Researcher: The target is an allophanate hydrolase C-terminal domain-containing protein from Actinomycetes, possibly just one domain of it.

Target sequence: MQLIGPAFADVPLLDLAARWCGEPAAEPPPRDGWLDLAVCGAHLSGLPLNHQLLGYGGRLRYRARTAGGYRLFALPGPGVPRPGLVRTGDGPAGGIAVEVWSLPQQAVGALLATIPAPLGLGRLTLDDGRAVTGFIAGPEALQGTDISGYGGWRAYVDPGPHPARDQRVTG

Starting nanobody, numbered sequentially along the chain: DVQLQESGGGLVQAGGSLRLSCAASGSLSSMWEVGWWRQAPGKEREFVARIRRGGSTHLADSVKGRFTISIDSAENTLALQMNRLKPEDTAVYYCFAEGLRAYWGQGTQVTVSS

Modeller: All structures and binding effects discussed here are inferred by computation rather than observed.

Researcher: If H58M were made in the binder, would binding to the target suffer?

Modeller: No, binding is predicted to improve. His58 in CDR2 only grazes the target's Asp127, whereas methionine packs against the target's Gly94. A flexible, nonpolar side chain may suit the backbone that glycine leaves exposed. The pose also shifts, letting the binder's Glu33 pack against the target's Arg65. H58M becomes the incumbent.

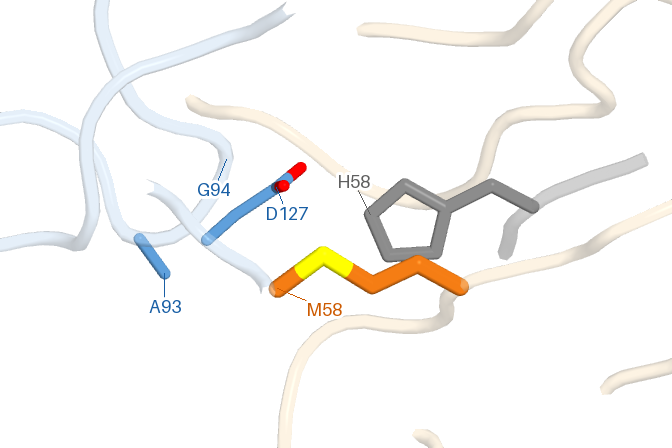
H58M near the target's Ala93, Gly94 and Asp127, with the old side chain gray, the new one orange and target residues blue. These views use one predicted model apiece and draw its polar contacts as dashes; the text goes by what most predictions agree on, which may be fewer bonds.

Researcher: Is the E33L variant a weaker or stronger partner for the target?

Modeller: Much weaker, the predictions suggest. Glu33 in CDR1 both packs against the target's Arg65 and forms a salt bridge with it. With leucine, no reliable pose emerges. Leucine could offer packing but no charge, so the salt bridge probably matters. Glu33 stays.

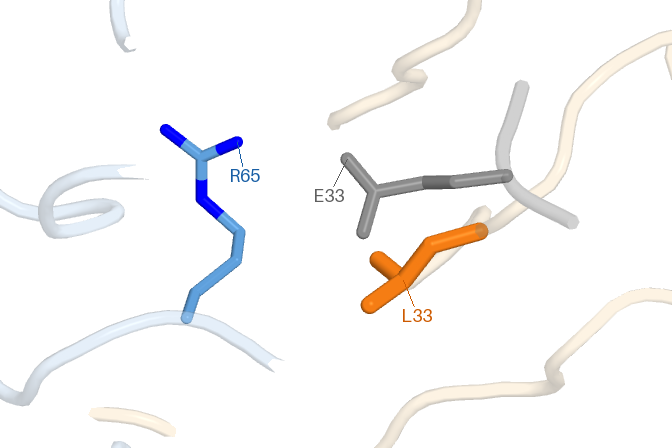
E33L beside the target's Arg65.

Researcher: Verdict on A102G?

Modeller: Highly detrimental, as modelled. Ala102 in CDR3 rests against Ala155 in a target helix, and the glycine variant has no dependable placement. Removing the methyl group may both cost that contact and loosen the loop. Alanine is kept.

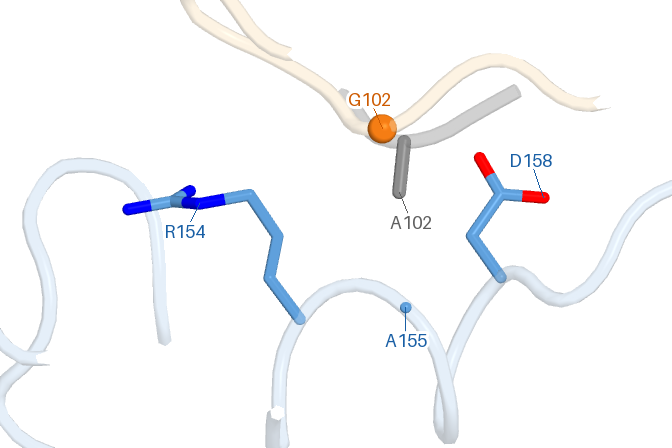
A102G near the target's Arg154, Ala155 and Asp158.

Researcher: I'd welcome your opinion on whether E33Y/M58E pushes the binder's affinity up or down.

Modeller: Far down, by prediction. Tyrosine removes the charge paired with the target's Arg65, while glutamate puts a charge where Met58 packs on the target's Gly94. The complex can't be modelled with confidence, and either mutation could be responsible. Neither is kept.

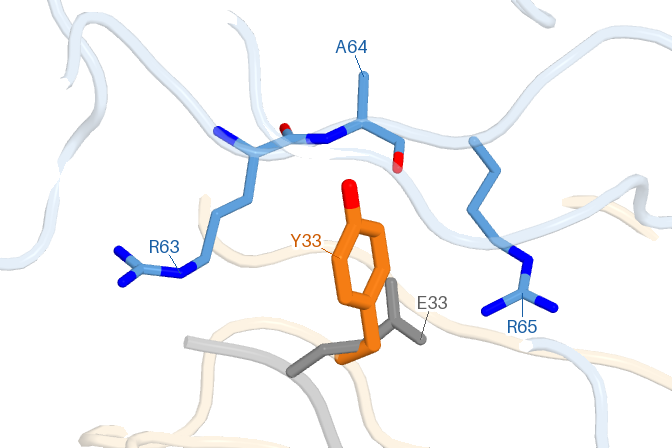
E33Y near the target's Arg63, Ala64 and Arg65.

Researcher: If E33I/L100I were made, would binding suffer?

Modeller: Yes, it is expected to suffer badly, with no trustworthy pose. Position 33 again loses its charge. Leu100 in CDR3 hydrogen-bonds to the target's Arg154 through its backbone, which isoleucine's branching might disturb. Losing Glu33 could be enough on its own, so this says little about position 100. The incumbent stands.

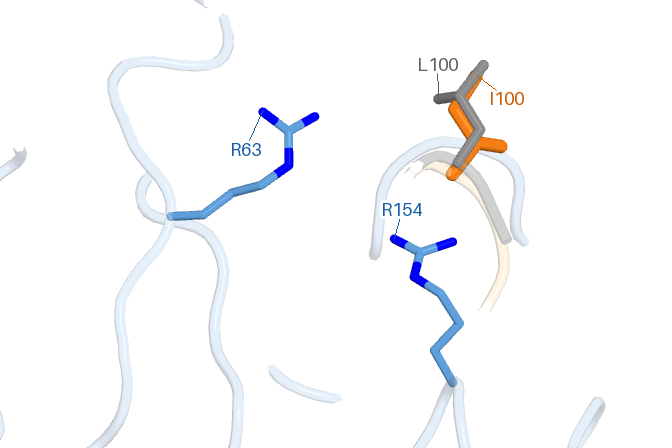
L100I near the target's Arg63 and Arg154.

Researcher: Is R50Y/R52K a weaker or stronger partner?

Modeller: Far weaker, it appears from the modelling, which finds no convincing arrangement. Both CDR2 arginines form salt bridges with the target's Asp127, although Arg52 also lies near the like-charged target Arg65. Tyrosine drops one charge, and lysine keeps the other with less reach and fewer hydrogen-bond donors. Their effects can't be separated, and both arginines stay.

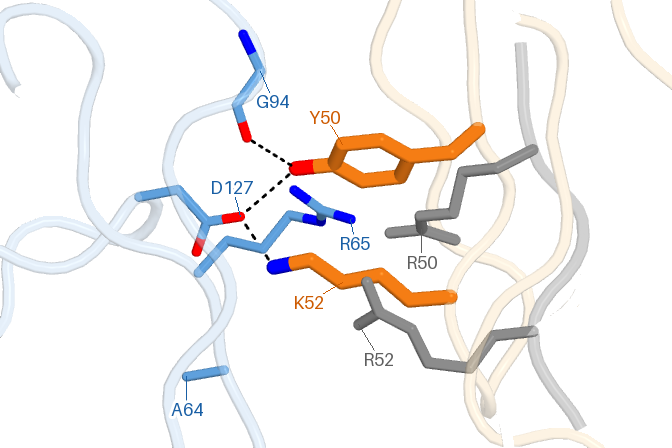
R50Y/R52K near the target's Ala64, Arg65, Gly94 and Asp127.

Researcher: Verdict on W32Q/G99Q?

Modeller: Strongly detrimental in the predictions, leaving the pose unresolved. Trp32 in CDR1 packs on the target's Arg63, and Gly99 in CDR3 just brushes the target's Arg154. The pair removes a broad aromatic surface and adds bulk where the loop may need glycine's freedom. It is dropped.

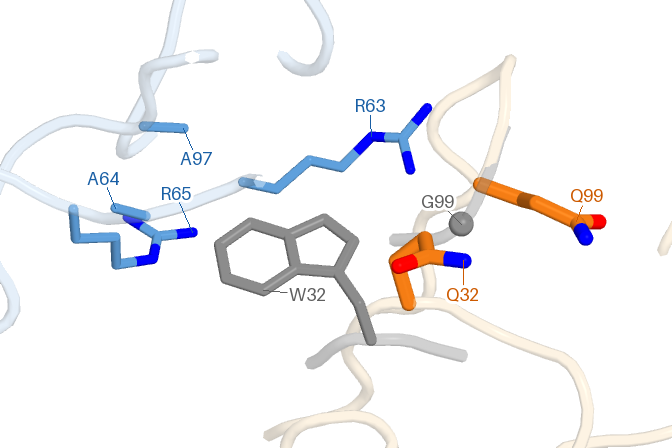
W32Q/G99Q near the target's Arg63, Ala64, Arg65 and Ala97.

Researcher: Would you say R52W/F96I pushes affinity up or down?

Modeller: Down, as computed. Trp52 escapes the repulsion from the target's Arg65, but gives up the salt bridge to Asp127 and finds no lasting contact. In CDR3, Phe96 packs on the target's Ala155, which isoleucine hardly reaches. As the pose shifts, the binder's Gly99 gains a backbone hydrogen bond to the target's Arg154, and its Phe47 leaves the target's Ala93. The losses seem to outweigh the gains, so the incumbent remains.

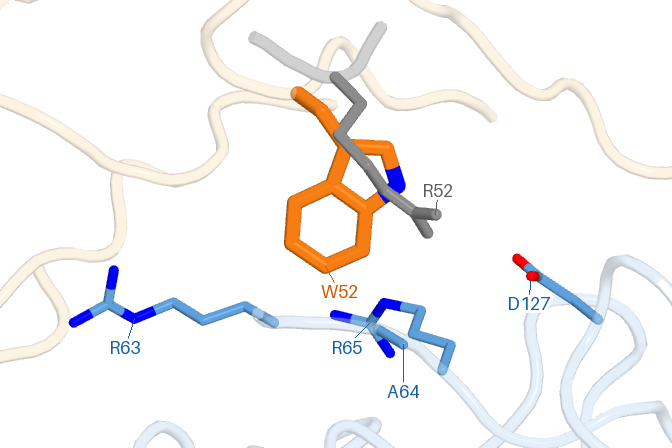
R52W near the target's Arg63, Ala64, Arg65 and Asp127.

Researcher: If E98L were made, would binding suffer?

Modeller: Yes, severely, according to the prediction. Glu98 in CDR3 forms salt bridges with the target's Arg65 and Arg154 and packs on the latter. The leucine variant yields no credible pose, plausibly because these arginines need a counter-charge. Glu98 is retained.

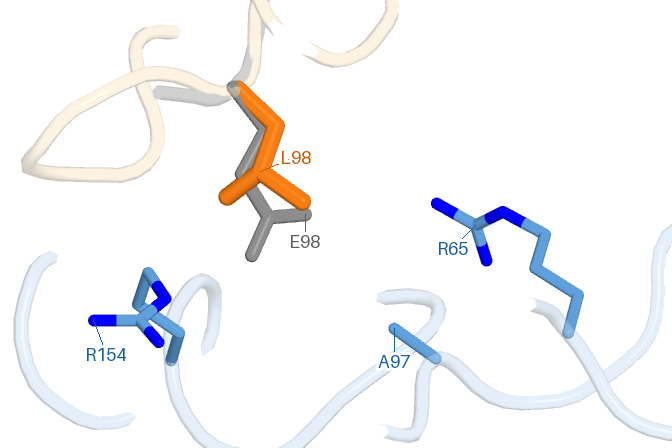
E98L laid onto the earlier design's pose, with the target's Arg65, Ala97 and Arg154.

Researcher: Is W32D a weaker or stronger partner?

Modeller: Weaker, the model indicates. Aspartate trades tryptophan's packing on the target's Arg63 for a salt bridge with it. The pose shifts, and the binder's Ala102 gains a backbone-to-backbone hydrogen bond with the target's Gly160. Those gains apparently fail to replace the large ring, so Trp32 stays.

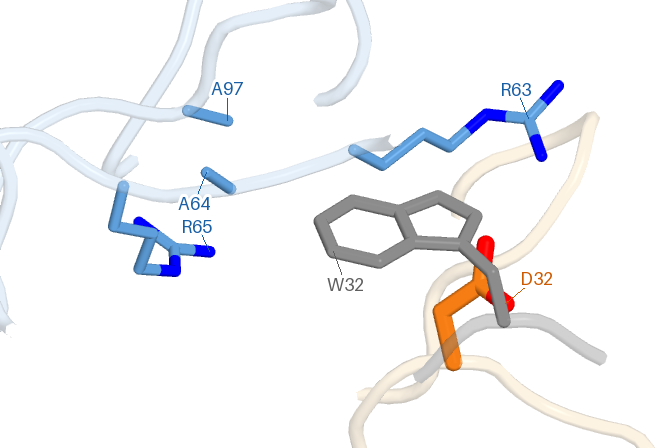
W32D near the target's Arg63, Ala64, Arg65 and Ala97.

Researcher: Verdict on W32Q/F96Y?

Modeller: Predicted to be very detrimental, with no secure placement. Glutamine again removes the ring from the target's Arg63, and tyrosine adds a polar hydroxyl to the side chain packed on the target's Ala155. Since both change together, tyrosine can't be judged alone. Neither is adopted.

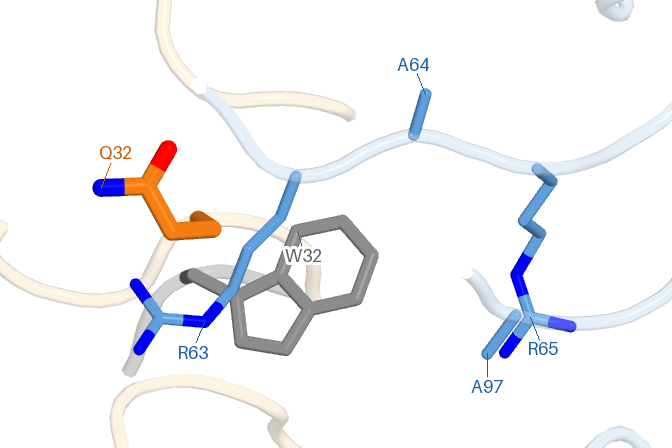
W32Q near the target's Arg63, Ala64, Arg65 and Ala97.

Researcher: Your opinion on F96D/G99W: affinity up or down?

Modeller: Sharply down, in the modelling. Aspartate puts a charge in place of the ring against the target's nonpolar Ala155, while tryptophan replaces a glycine that scarcely meets the target's Arg154. Either might upset CDR3, but the pose is too uncertain to say. The incumbent is unchanged.

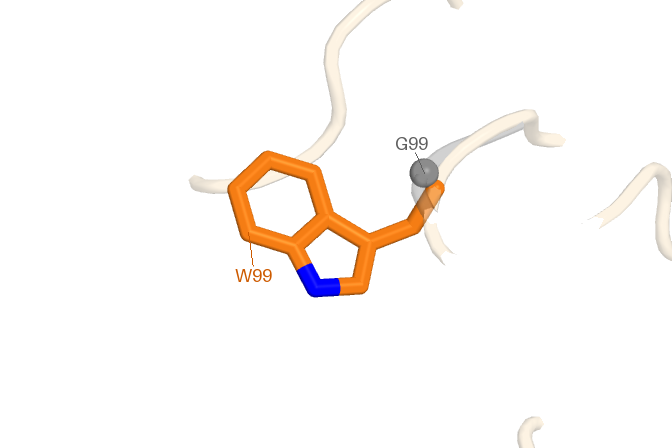
G99W laid onto the earlier design's pose, with no target residue close enough to be drawn.

Researcher: If W32L were made, would binding suffer?

Modeller: Yes, a large loss is predicted, and no firm pose is found. Leucine offers the target's Arg63 neither tryptophan's flat face nor aspartate's charge, which may explain why it fares worse than both. It is set aside.

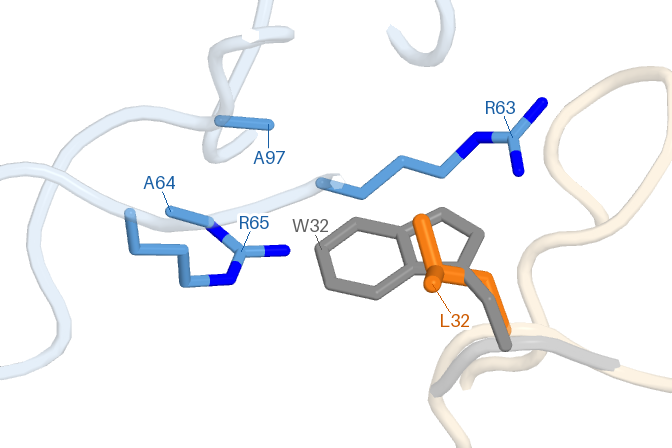
W32L laid onto the earlier design's pose, with the target's Arg63, Ala64, Arg65 and Ala97.

Researcher: Is W32F a weaker or stronger partner?

Modeller: Weaker by prediction, though less so than leucine. Phenylalanine still packs on the target's Arg63, but the pose shifts and the binder's framework Trp104 loses its packing on the target's Tyr150. The larger tryptophan ring may seat the whole binder better, and it stays.

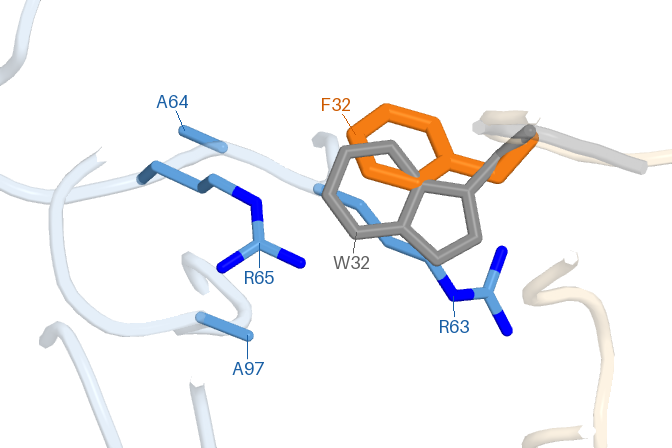
W32F near the target's Arg63, Ala64, Arg65 and Ala97.

Researcher: Verdict on L100D/R101H?

Modeller: Highly beneficial, as predicted. Asp100 keeps leucine's backbone hydrogen bond to the target's Arg154 and adds a salt bridge with the target's Arg63. Next along CDR3, His101 still packs on the target's Asp158, with a hydrogen bond replacing arginine's salt bridge. The pose shifts, and the binder's Glu98 loses its bridge to the target's Arg65. A more negative loop plausibly suits this arginine-rich patch, though the credit belongs to the pair. Both join Met58 in the new incumbent.

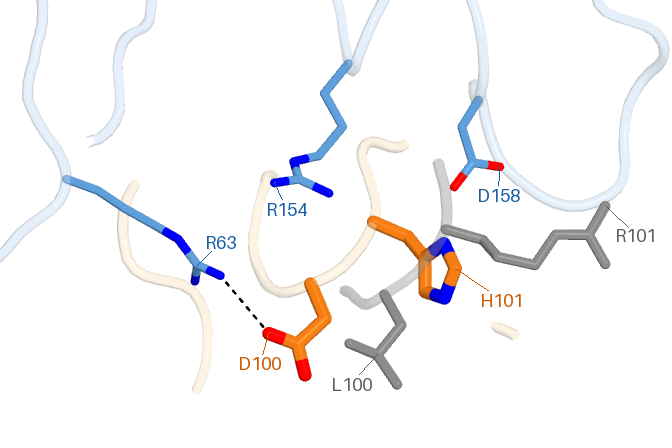
L100D/R101H near the target's Arg63, Arg154 and Asp158.

Researcher: Do you think F96T/A102W pushes affinity up or down?

Modeller: Well down, computationally. Thr96 loses phenylalanine's packing on the target's Ala155. The incumbent's Ala102 packs on the target's Arg154 and Ala155, with a backbone bond to Gly160, whereas Trp102 packs on Arg65, Gly151 and Ala155. In the shifted pose, the binder's Glu98 regains its bridge to Arg65, and its Arg50 hydrogen-bonds to Gly94's backbone but nears the like-charged Arg65. Meanwhile Arg154 loses its packing with the binder's Glu98 and its bond to Asp100. The pair seems to pull CDR3 away from Arg154, and is dropped.

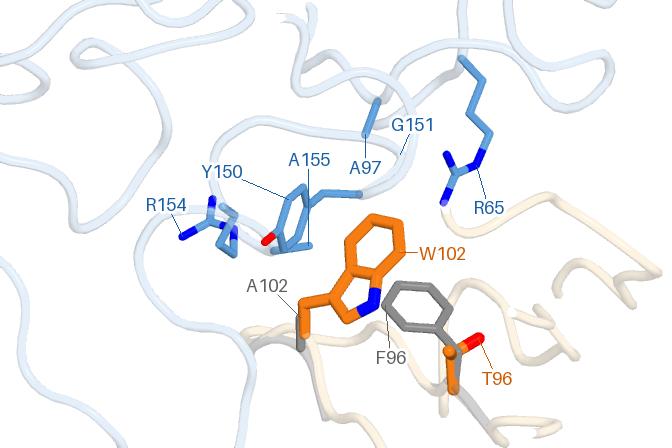
F96T/A102W with the old binder laid onto the new pose, near the target's Arg65, Ala97, Tyr150, Gly151, Arg154 and Ala155.

Researcher: If S56R/D100G were made, would binding suffer?

Modeller: Yes, heavily, in the prediction. Ser56 in CDR2 has no stable contact, and arginine there merely skims the target's Gly22, Glu23 and Asp128. Gly100 keeps the backbone bond to the target's Arg154 but loses the salt bridge to Arg63. With the shift in pose, the binder's Trp32 leaves the target's Ala64, its Gly99 loses a backbone bond to Arg63, and its Arg50 approaches the like-charged Arg65. This fits an important role for Asp100 without isolating it. The incumbent holds.

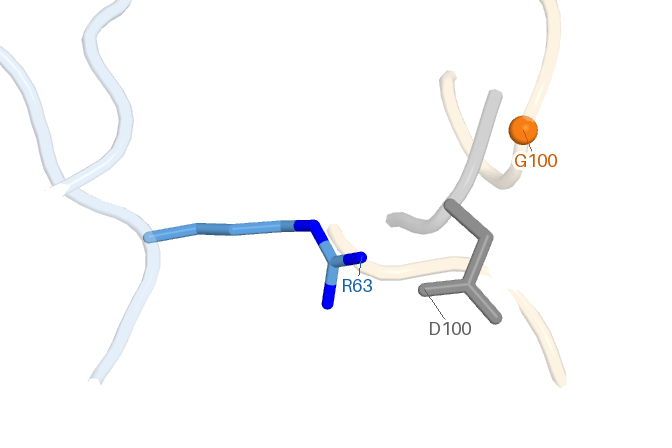
D100G beside the target's Arg63.

Researcher: Which design comes out best overall?

Modeller: H58M/L100D/R101H, which is predicted to bind far better than the start and has a confidently modelled interface.

Final sequence: DVQLQESGGGLVQAGGSLRLSCAASGSLSSMWEVGWWRQAPGKEREFVARIRRGGSTMLADSVKGRFTISIDSAENTLALQMNRLKPEDTAVYYCFAEGDHAYWGQGTQVTVSS

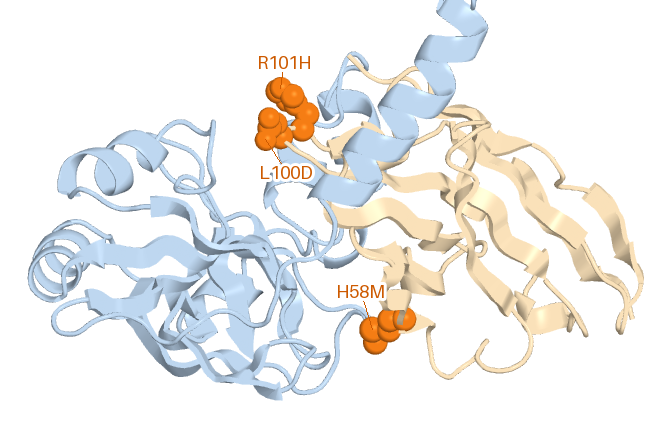
The final complex, with the target pale blue, the binder pale orange and the side chains that differ from the start as orange spheres.

Researcher: What does this target want from a binder?

Modeller: The predictions favor acidic side chains facing the target's arginines: Glu33 for Arg65, Glu98 for Arg154 and Asp100 for Arg63, the last supported together with His101, which meets the target's Asp158. They also favor the binder's large aromatic Trp32 against Arg63, and its Arg50 and Arg52 opposite the target's Asp127.

For packing, they favor the binder's Met58 on the target's Gly94, and its small Ala102 and aromatic Phe96 on the target's Ala155, though position 96 only ever changes in pairs. The binder's framework contributes too, with Trp37, Arg45, Phe47 and Trp104 packing on the target and Glu44 pairing with the target's Arg71.

They argue against replacing Glu33 or Glu98 with hydrophobic residues, shrinking Trp32 or stripping Ala102 to glycine. Paired mutations also suggest caution over disturbing the CDR2 arginines or adding bulk at 99 or 102.